The target is the NapD protein from Bacillaceae.

Target sequence: MVISSFIAEFTQKERERVRTELEEFSGVEIHKVIDNTKFILTLEKRTLDESYKTADRMSKISGLTHLCLVYTNFEDEVAGHSQAET

Starting nanobody (VHH), numbered sequentially rather than by an antibody scheme: QVQLVESGGGLVQAGDSLRLSCAASGRTSSLKQMAWFRQAPGKEREFVAAIILSDGTTYYADSVRGRFTISKDNAKNTVNLRMNSLKSEDTAIYYCAAASFVAERYPSAAGVYGYWGQGTQVTVSS

Predicted complex (target, then binder):
Amino acid sequence: MVISSFIAEFTQKERERVRTELEEFSGVEIHKVIDNTKFILTLEKRTLDESYKTADRMSKISGLTHLCLVYTNFEDEVAGHSQAET
Amino acid sequence: QVQLVESGGGLVQAGDSLRLSCAASGRTSSLKQMAWFRQAPGKEREFVAAIILSDGTTYYADSVRGRFTISKDNAKNTVNLRMNSLKSEDTAIYYCAAASFVAERYPSAAGVYGYWGQGTQVTVSS
Repeated sequence: MVISSFIAEFTQKERERVRTELEEFSGVEIHKVIDNTKFILTLEKRTLDESYKTADRMSKISGLTHLCLVYTNFEDEVAGHSQAET
Repeated sequence: QVQLVESGGGLVQAGDSLRLSCAASGRTSSLKQMAWFRQAPGKEREFVAAIILSDGTTYYADSVRGRFTISKDNAKNTVNLRMNSLKSEDTAIYYCAAASFVAERYPSAAGVYGYWGQGTQVTVSS
């Protein structure tokens, strides 16, 4: 099983709509709300491909302003060895 | 709903420069992160470079750092790869890829990118 964590951002007025739509995705669990503008959530799927395809669909939720993949438990297999630059 | 088309590939000599372009069409406002990958015959596909579209942060494979530059052109909805000091080892099919979410810790993870072009051939003769 692949477990990935995301930060989802939204405007405060869209919070309940975004929550409802996120919770309709199989394998999504919302763990924390920050400043009424962010959810910390996990996505559990059988494969990494299913995880990323699901995240692509989640990103299209109306009212969601940002979606960021923070961690996946298969980090070493998929992260590669690139360095961050600005 | 998003289409990516690469252009600018060709045959060049070692030491030459080449500029690849990736034109995005369709619902391009949904794109958040774009990248170049390449695949040489008989080798696995490898990461080349990525860019976060919102702030222009860039990432490079160690093998191309200092020689290649990824950039975006907001007016044309394109992402470019300028390749300087080309080597025979750079010979590959180059693919443009895009994602509709940010994965700045995973710029090199091919699975992050849901949209892919058909590729453009770059051949570097020695």

All structures and effects described here are a structural model's predictions, plausible but untested by experiment.

The first mutant is Q33A, at a CDR1 glutamine that has no consistent contact with the target. It comes out level with the starting design in the prediction. The alanine makes no contact either, and the loss of a hydrogen bond from binder S108 to the backbone of target G80 appears to cost little. The starting design remains the baseline, the best design so far and the one that receives the next change.

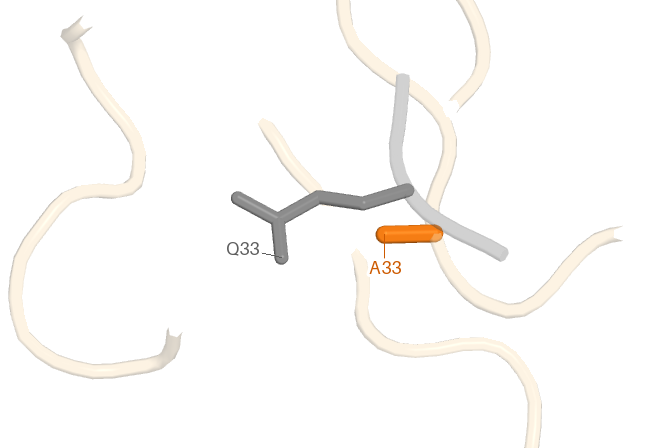
Q33A, with the old side chain in gray and the new one in orange; target residues, blue in the close-ups, are too distant to be drawn here. Here and below, any dashes link polar atoms that lie close in one sampled model; some don't hold up in repeat predictions, and the text doesn't count them.

G111I adds a side chain to a CDR3 glycine that only grazes target Y52. Predicted binding is about the same, and the change is not kept. The isoleucine rests against target L48 and Y52 in a shifted pose. Binder F101 trades contact with target D56 for Y52, binder Y115 gains a hydrogen bond to D56, and binder S108 loses its bond to target G80. These gains and losses may cancel.

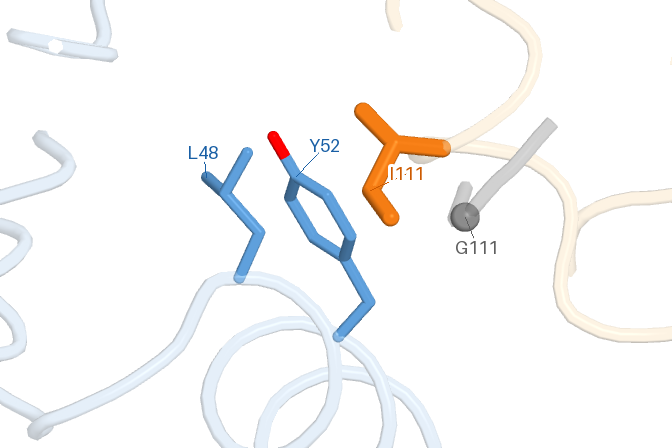
G111I beside target L48 and Y52.

S30H replaces a CDR1 serine that makes no lasting contact with the target. This mutant is expected to be a stronger binder and becomes the baseline. The pose shifts, the histidine brushes K60 on the target's helix, and the bond from binder S108 to target G80 is lost. The larger side chain may help by reaching the helix, though so light a contact is an incomplete explanation.

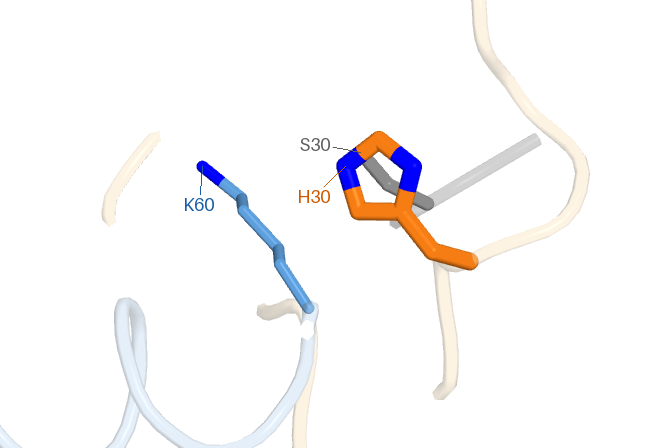
S30H near target K60.

R105S+Y115F alters two CDR3 residues: R105 lightly touches target V70, Y71 and E75, and Y115 hydrogen-bonds to target K60. The pair comes out far behind in the prediction and is dropped. The model cannot place this mutant reliably on the target. Phenylalanine lacks tyrosine's hydrogen-bonding hydroxyl, and serine removes a positive charge near E75, so either change or both could be responsible.

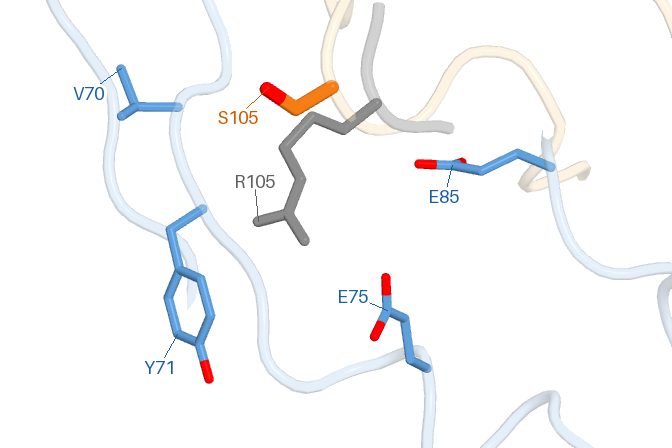
R105S with target V70, Y71, E75 and E85.

V102I enlarges a CDR3 valine that lies against target H66 and C68 while its backbone hydrogen-bonds to that of L67 and L69, on a target strand. The prediction is essentially a tie, so valine stays. In a shifted pose, isoleucine keeps the backbone bonds and the C68 contact but loses H66. The backbone pairing may be what matters most here, and an extra methyl group would add nothing to it.

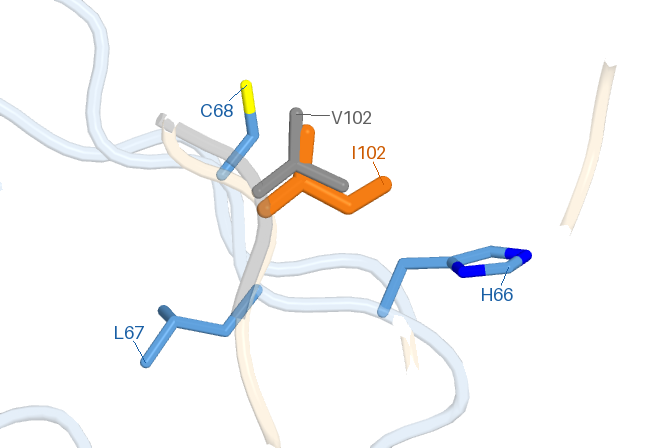
V102I alongside target H66, L67 and C68.

A110E puts a negative charge at a CDR3 position with no regular target contact. The mutant comes out ahead in the prediction, and A110E joins S30H in the baseline. The glutamate finds no steady partner either, so the contacts do not explain the gain.

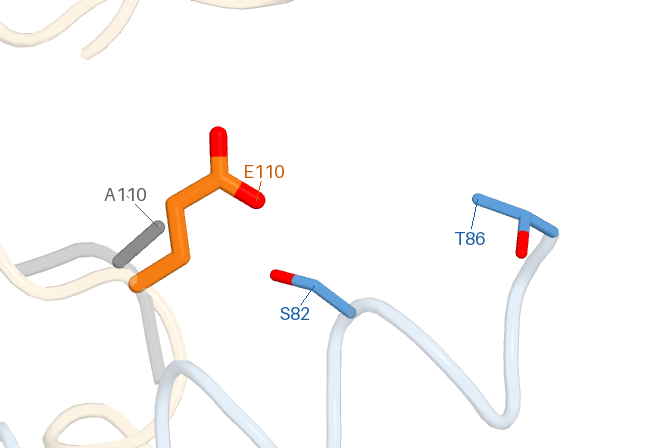
A110E with target S82 and T86.

F101I changes the CDR3 phenylalanine that sits between target A55 and D56 on the helix and L67 and L69 on the strand. The result is expected to be a weaker binder, and F101 is retained. Isoleucine reaches only A55 and L67. The shifted pose brings binder Y106 and A109 against target V78, but that apparently cannot replace a broad ring filling the space between helix and strand.

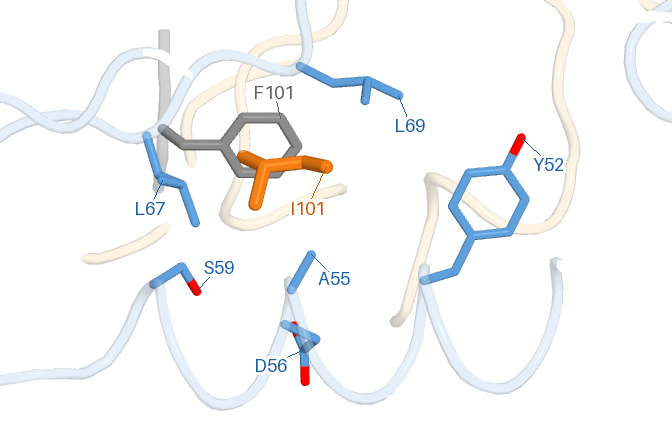
F101I among target Y52, A55, D56, S59, L67 and L69.

T57S+S100T combines a change in CDR2, where T57 has no stable target contact, with one in CDR3, where S100 hydrogen-bonds to target D56 and S59. In the prediction this mutant comes out ahead, and both changes enter the baseline. The pose shifts, T100 keeps both hydrogen bonds, and binder S57 remains without a partner. Threonine's branched side chain may hold the hydroxyl more firmly in place, but neither change is tested alone, so neither can take the credit.

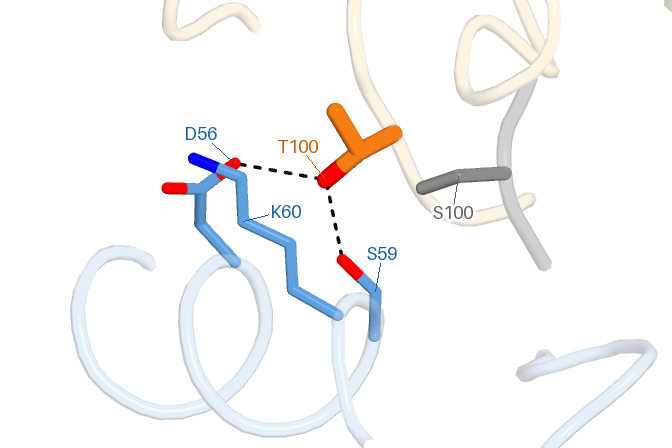
S100T facing target D56, S59 and K60.

G114S replaces a CDR3 glycine that does not consistently touch the target. A stronger binder is expected, and the change is carried forward. The pose adjusts and the serine hydrogen-bonds to target D56, already a partner of binder T100. A carboxylate can accept several hydrogen bonds, so an additional donor is a likely reason for the gain.

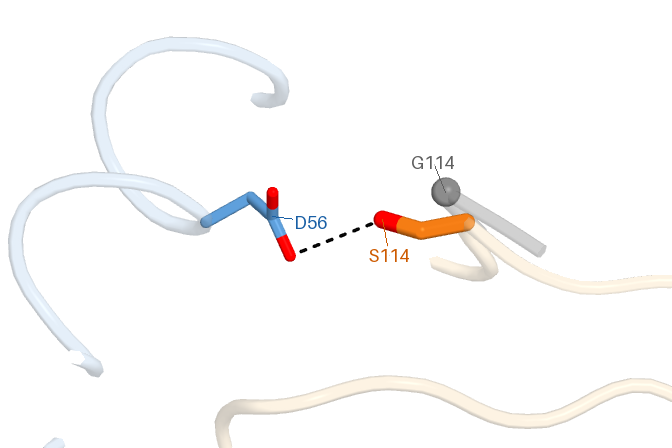
G114S next to target D56.

A109V+S114D changes an alanine in slight contact with target Y52, along with the serine now bonded to target D56. This mutant is expected to be a much weaker binder, and the baseline stands. Its placement on the target is uncertain. Aspartate would replace a hydrogen-bond donor with a negative charge beside D56, making repulsion a plausible cause, although the bulkier valine may also contribute.

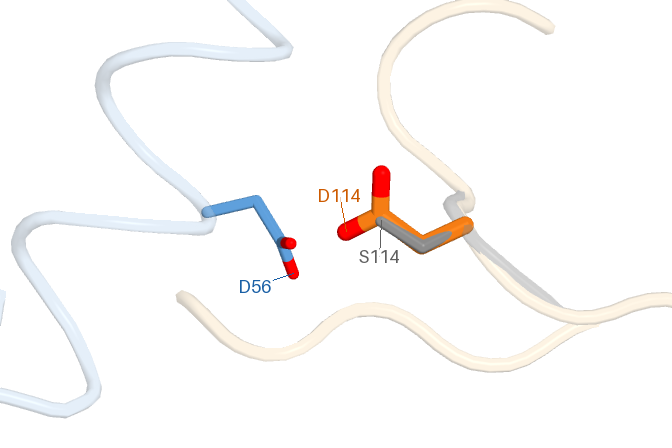
S114D near target D56, with the mutant laid onto the earlier design's pose.

F101Y adds a hydroxyl to the ring that, in the current baseline, contacts target Y52, A55, D56, L67 and L69. The two designs come out about even in the prediction, so phenylalanine stays. Tyrosine holds all of these contacts except Y52, which suggests that the ring does the work and the hydroxyl is merely tolerated.

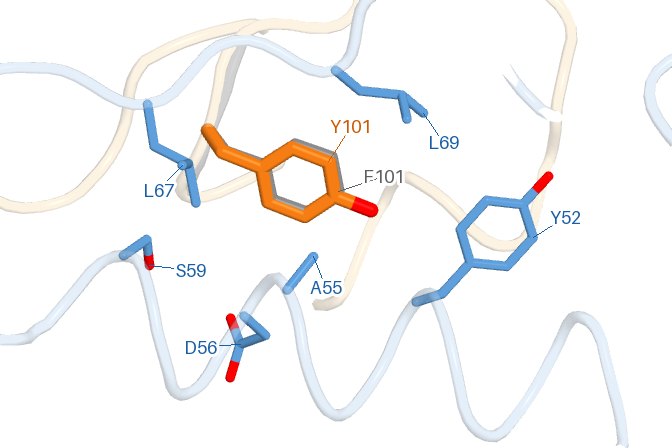
F101Y among target Y52, A55, D56, S59, L67 and L69, with the old binder laid onto the new pose.

T100K swaps the threonine that hydrogen-bonds to target D56 and S59 for lysine. The prediction puts it far behind, and it is discarded. No dependable binding arrangement emerges. A positive charge might seem to suit D56, but lysine is probably too long for a site that fits a short hydroxyl side chain, and it would also lie near the positive target K60.

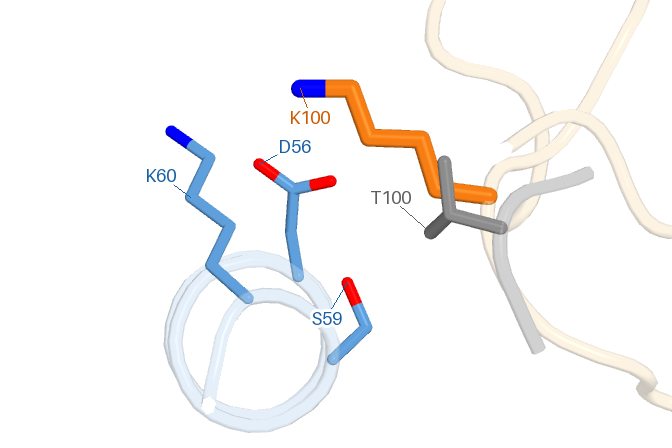
T100K with target D56, S59 and K60.

F101L puts leucine in place of the ring touching target Y52, A55, D56, L67 and L69. It is expected to be a much weaker binder and is not adopted. Leucine retains only A55 and L67, and a new hydrogen bond from binder K32 to the backbone of target T65, in the shifted pose, does not compensate. Taken with the isoleucine and tyrosine mutants, this suggests that the site needs a large, flat ring and that hydrophobicity alone is insufficient.

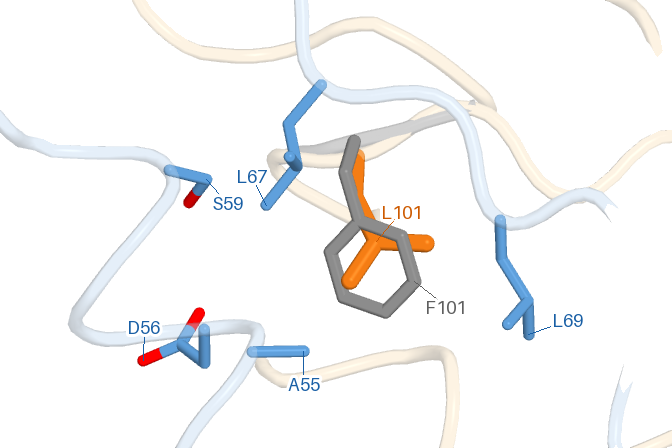
F101L among target A55, D56, S59, L67 and L69, with the old binder laid onto the new pose.

V112N exchanges the CDR3 valine resting on target Y52 for a polar residue of similar size. It comes out far behind in the prediction, so valine is kept. The model finds no trustworthy position for this binder. Valine probably shields the tyrosine ring from water, whereas an amide buried there would give up its water without an obvious hydrogen bond in return.

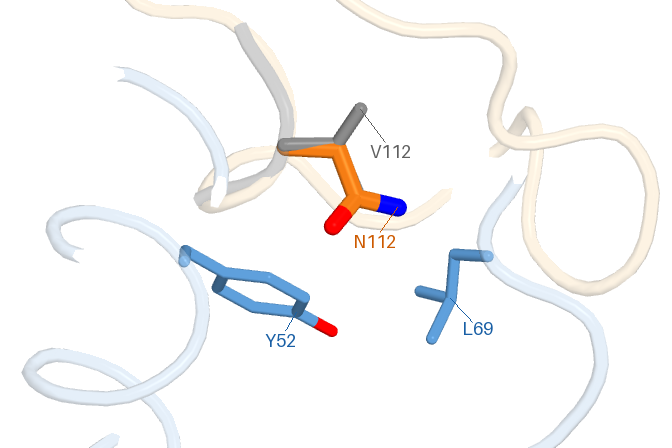
V112N with target Y52 and L69, the mutant superimposed on the earlier design's pose.

T100D places a carboxylate where threonine hydrogen-bonds to target D56 and S59. A far weaker binder is expected, and the baseline is unchanged. The modelled complex is too uncertain to show new contacts. Aspartate is short, but its charged side chain cannot donate a hydrogen bond and would probably repel D56.

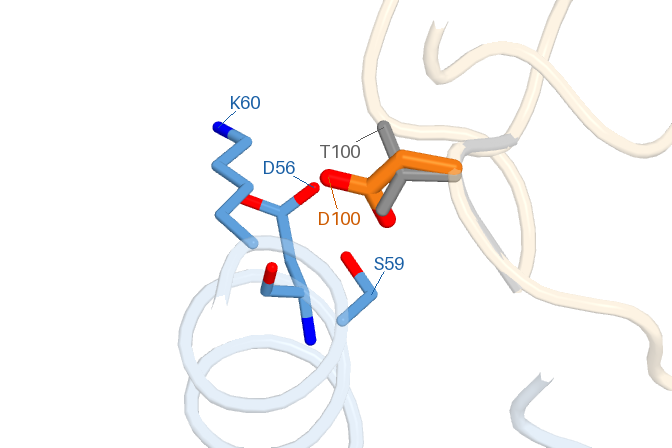
T100D with target D56, S59 and K60, the mutant superimposed on the earlier design's pose.

K32S shortens a CDR1 lysine that just reaches target T65. Predicted binding hardly differs, and the change is left out. The pose shifts and the serine makes no regular contact, so the lysine's touch on T65 seems to contribute little.

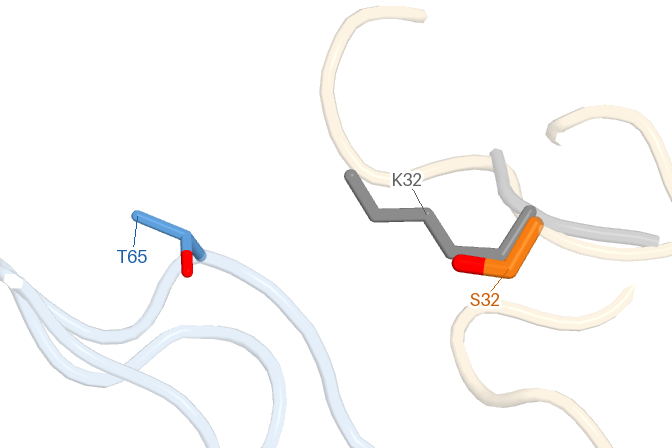
K32S near target T65.

T100I+V102M changes both the threonine bonded to target D56 and S59 and the valine that contacts target H66 and C68 and pairs with the backbone of L67 and L69. The mutant comes out far behind in the prediction and is set aside. It cannot be docked with any certainty. Isoleucine keeps threonine's branching but lacks its hydroxyl, consistent with the other losses at position 100, though the longer methionine may also disturb the strand pairing.

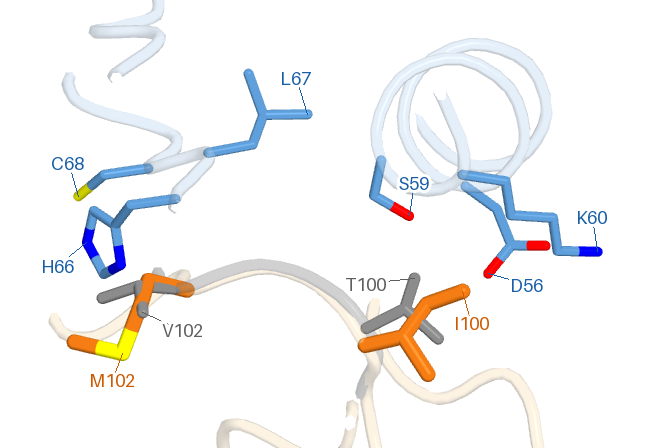
T100I+V102M with target D56, S59, K60, H66, L67 and C68.

The best design overall is S30H+T57S+S100T+A110E+G114S. It is expected to be a much stronger binder than the starting nanobody, and its interface is modelled with confidence.

Final sequence: QVQLVESGGGLVQAGDSLRLSCAASGRTSHLKQMAWFRQAPGKEREFVAAIILSDGSTYYADSVRGRFTISKDNAKNTVNLRMNSLKSEDTAIYYCAAATFVAERYPSAEGVYSYWGQGTQVTVSS

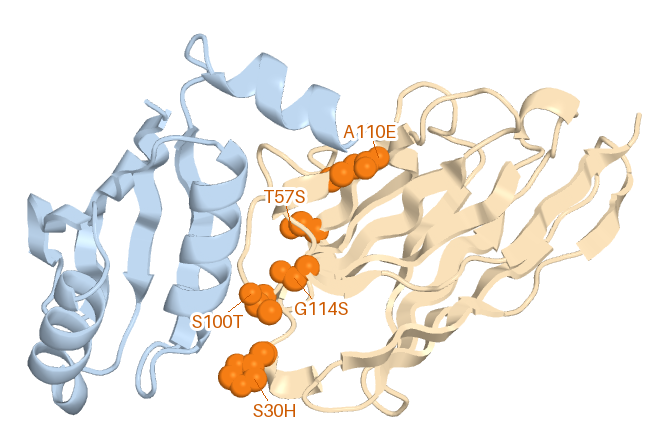
The whole final complex, with the target in pale blue, the binder in pale orange and the side chains that differ from the start as orange spheres.

The predictions favor a binder whose CDR3 holds both the target's helix and its neighboring strand. An aromatic residue at binder position 101, phenylalanine or tyrosine, bridges the two. Valine or isoleucine at 102 pairs with the backbone of target L67 and L69, while binder A103, R105 and Y106 continue along the strand from L69 to T72. On the helix, the predictions favor small hydroxyl side chains: threonine or serine at binder position 100 for target D56 and S59, and serine at 114 for D56. The binder's hydrophobic V112 covers target Y52, its H30 lies against target K60, and glutamate at 110 is favored without a steady contact.

The changes to avoid, according to the model, are a charged residue at binder position 100, an aliphatic replacement for the ring at 101, and a polar residue such as asparagine at 112. R105S+Y115F, A109V+S114D and T100I+V102M are also strongly disfavored as pairs; each removes a hydroxyl from a residue that hydrogen-bonds to the helix, though none isolates that loss as the cause.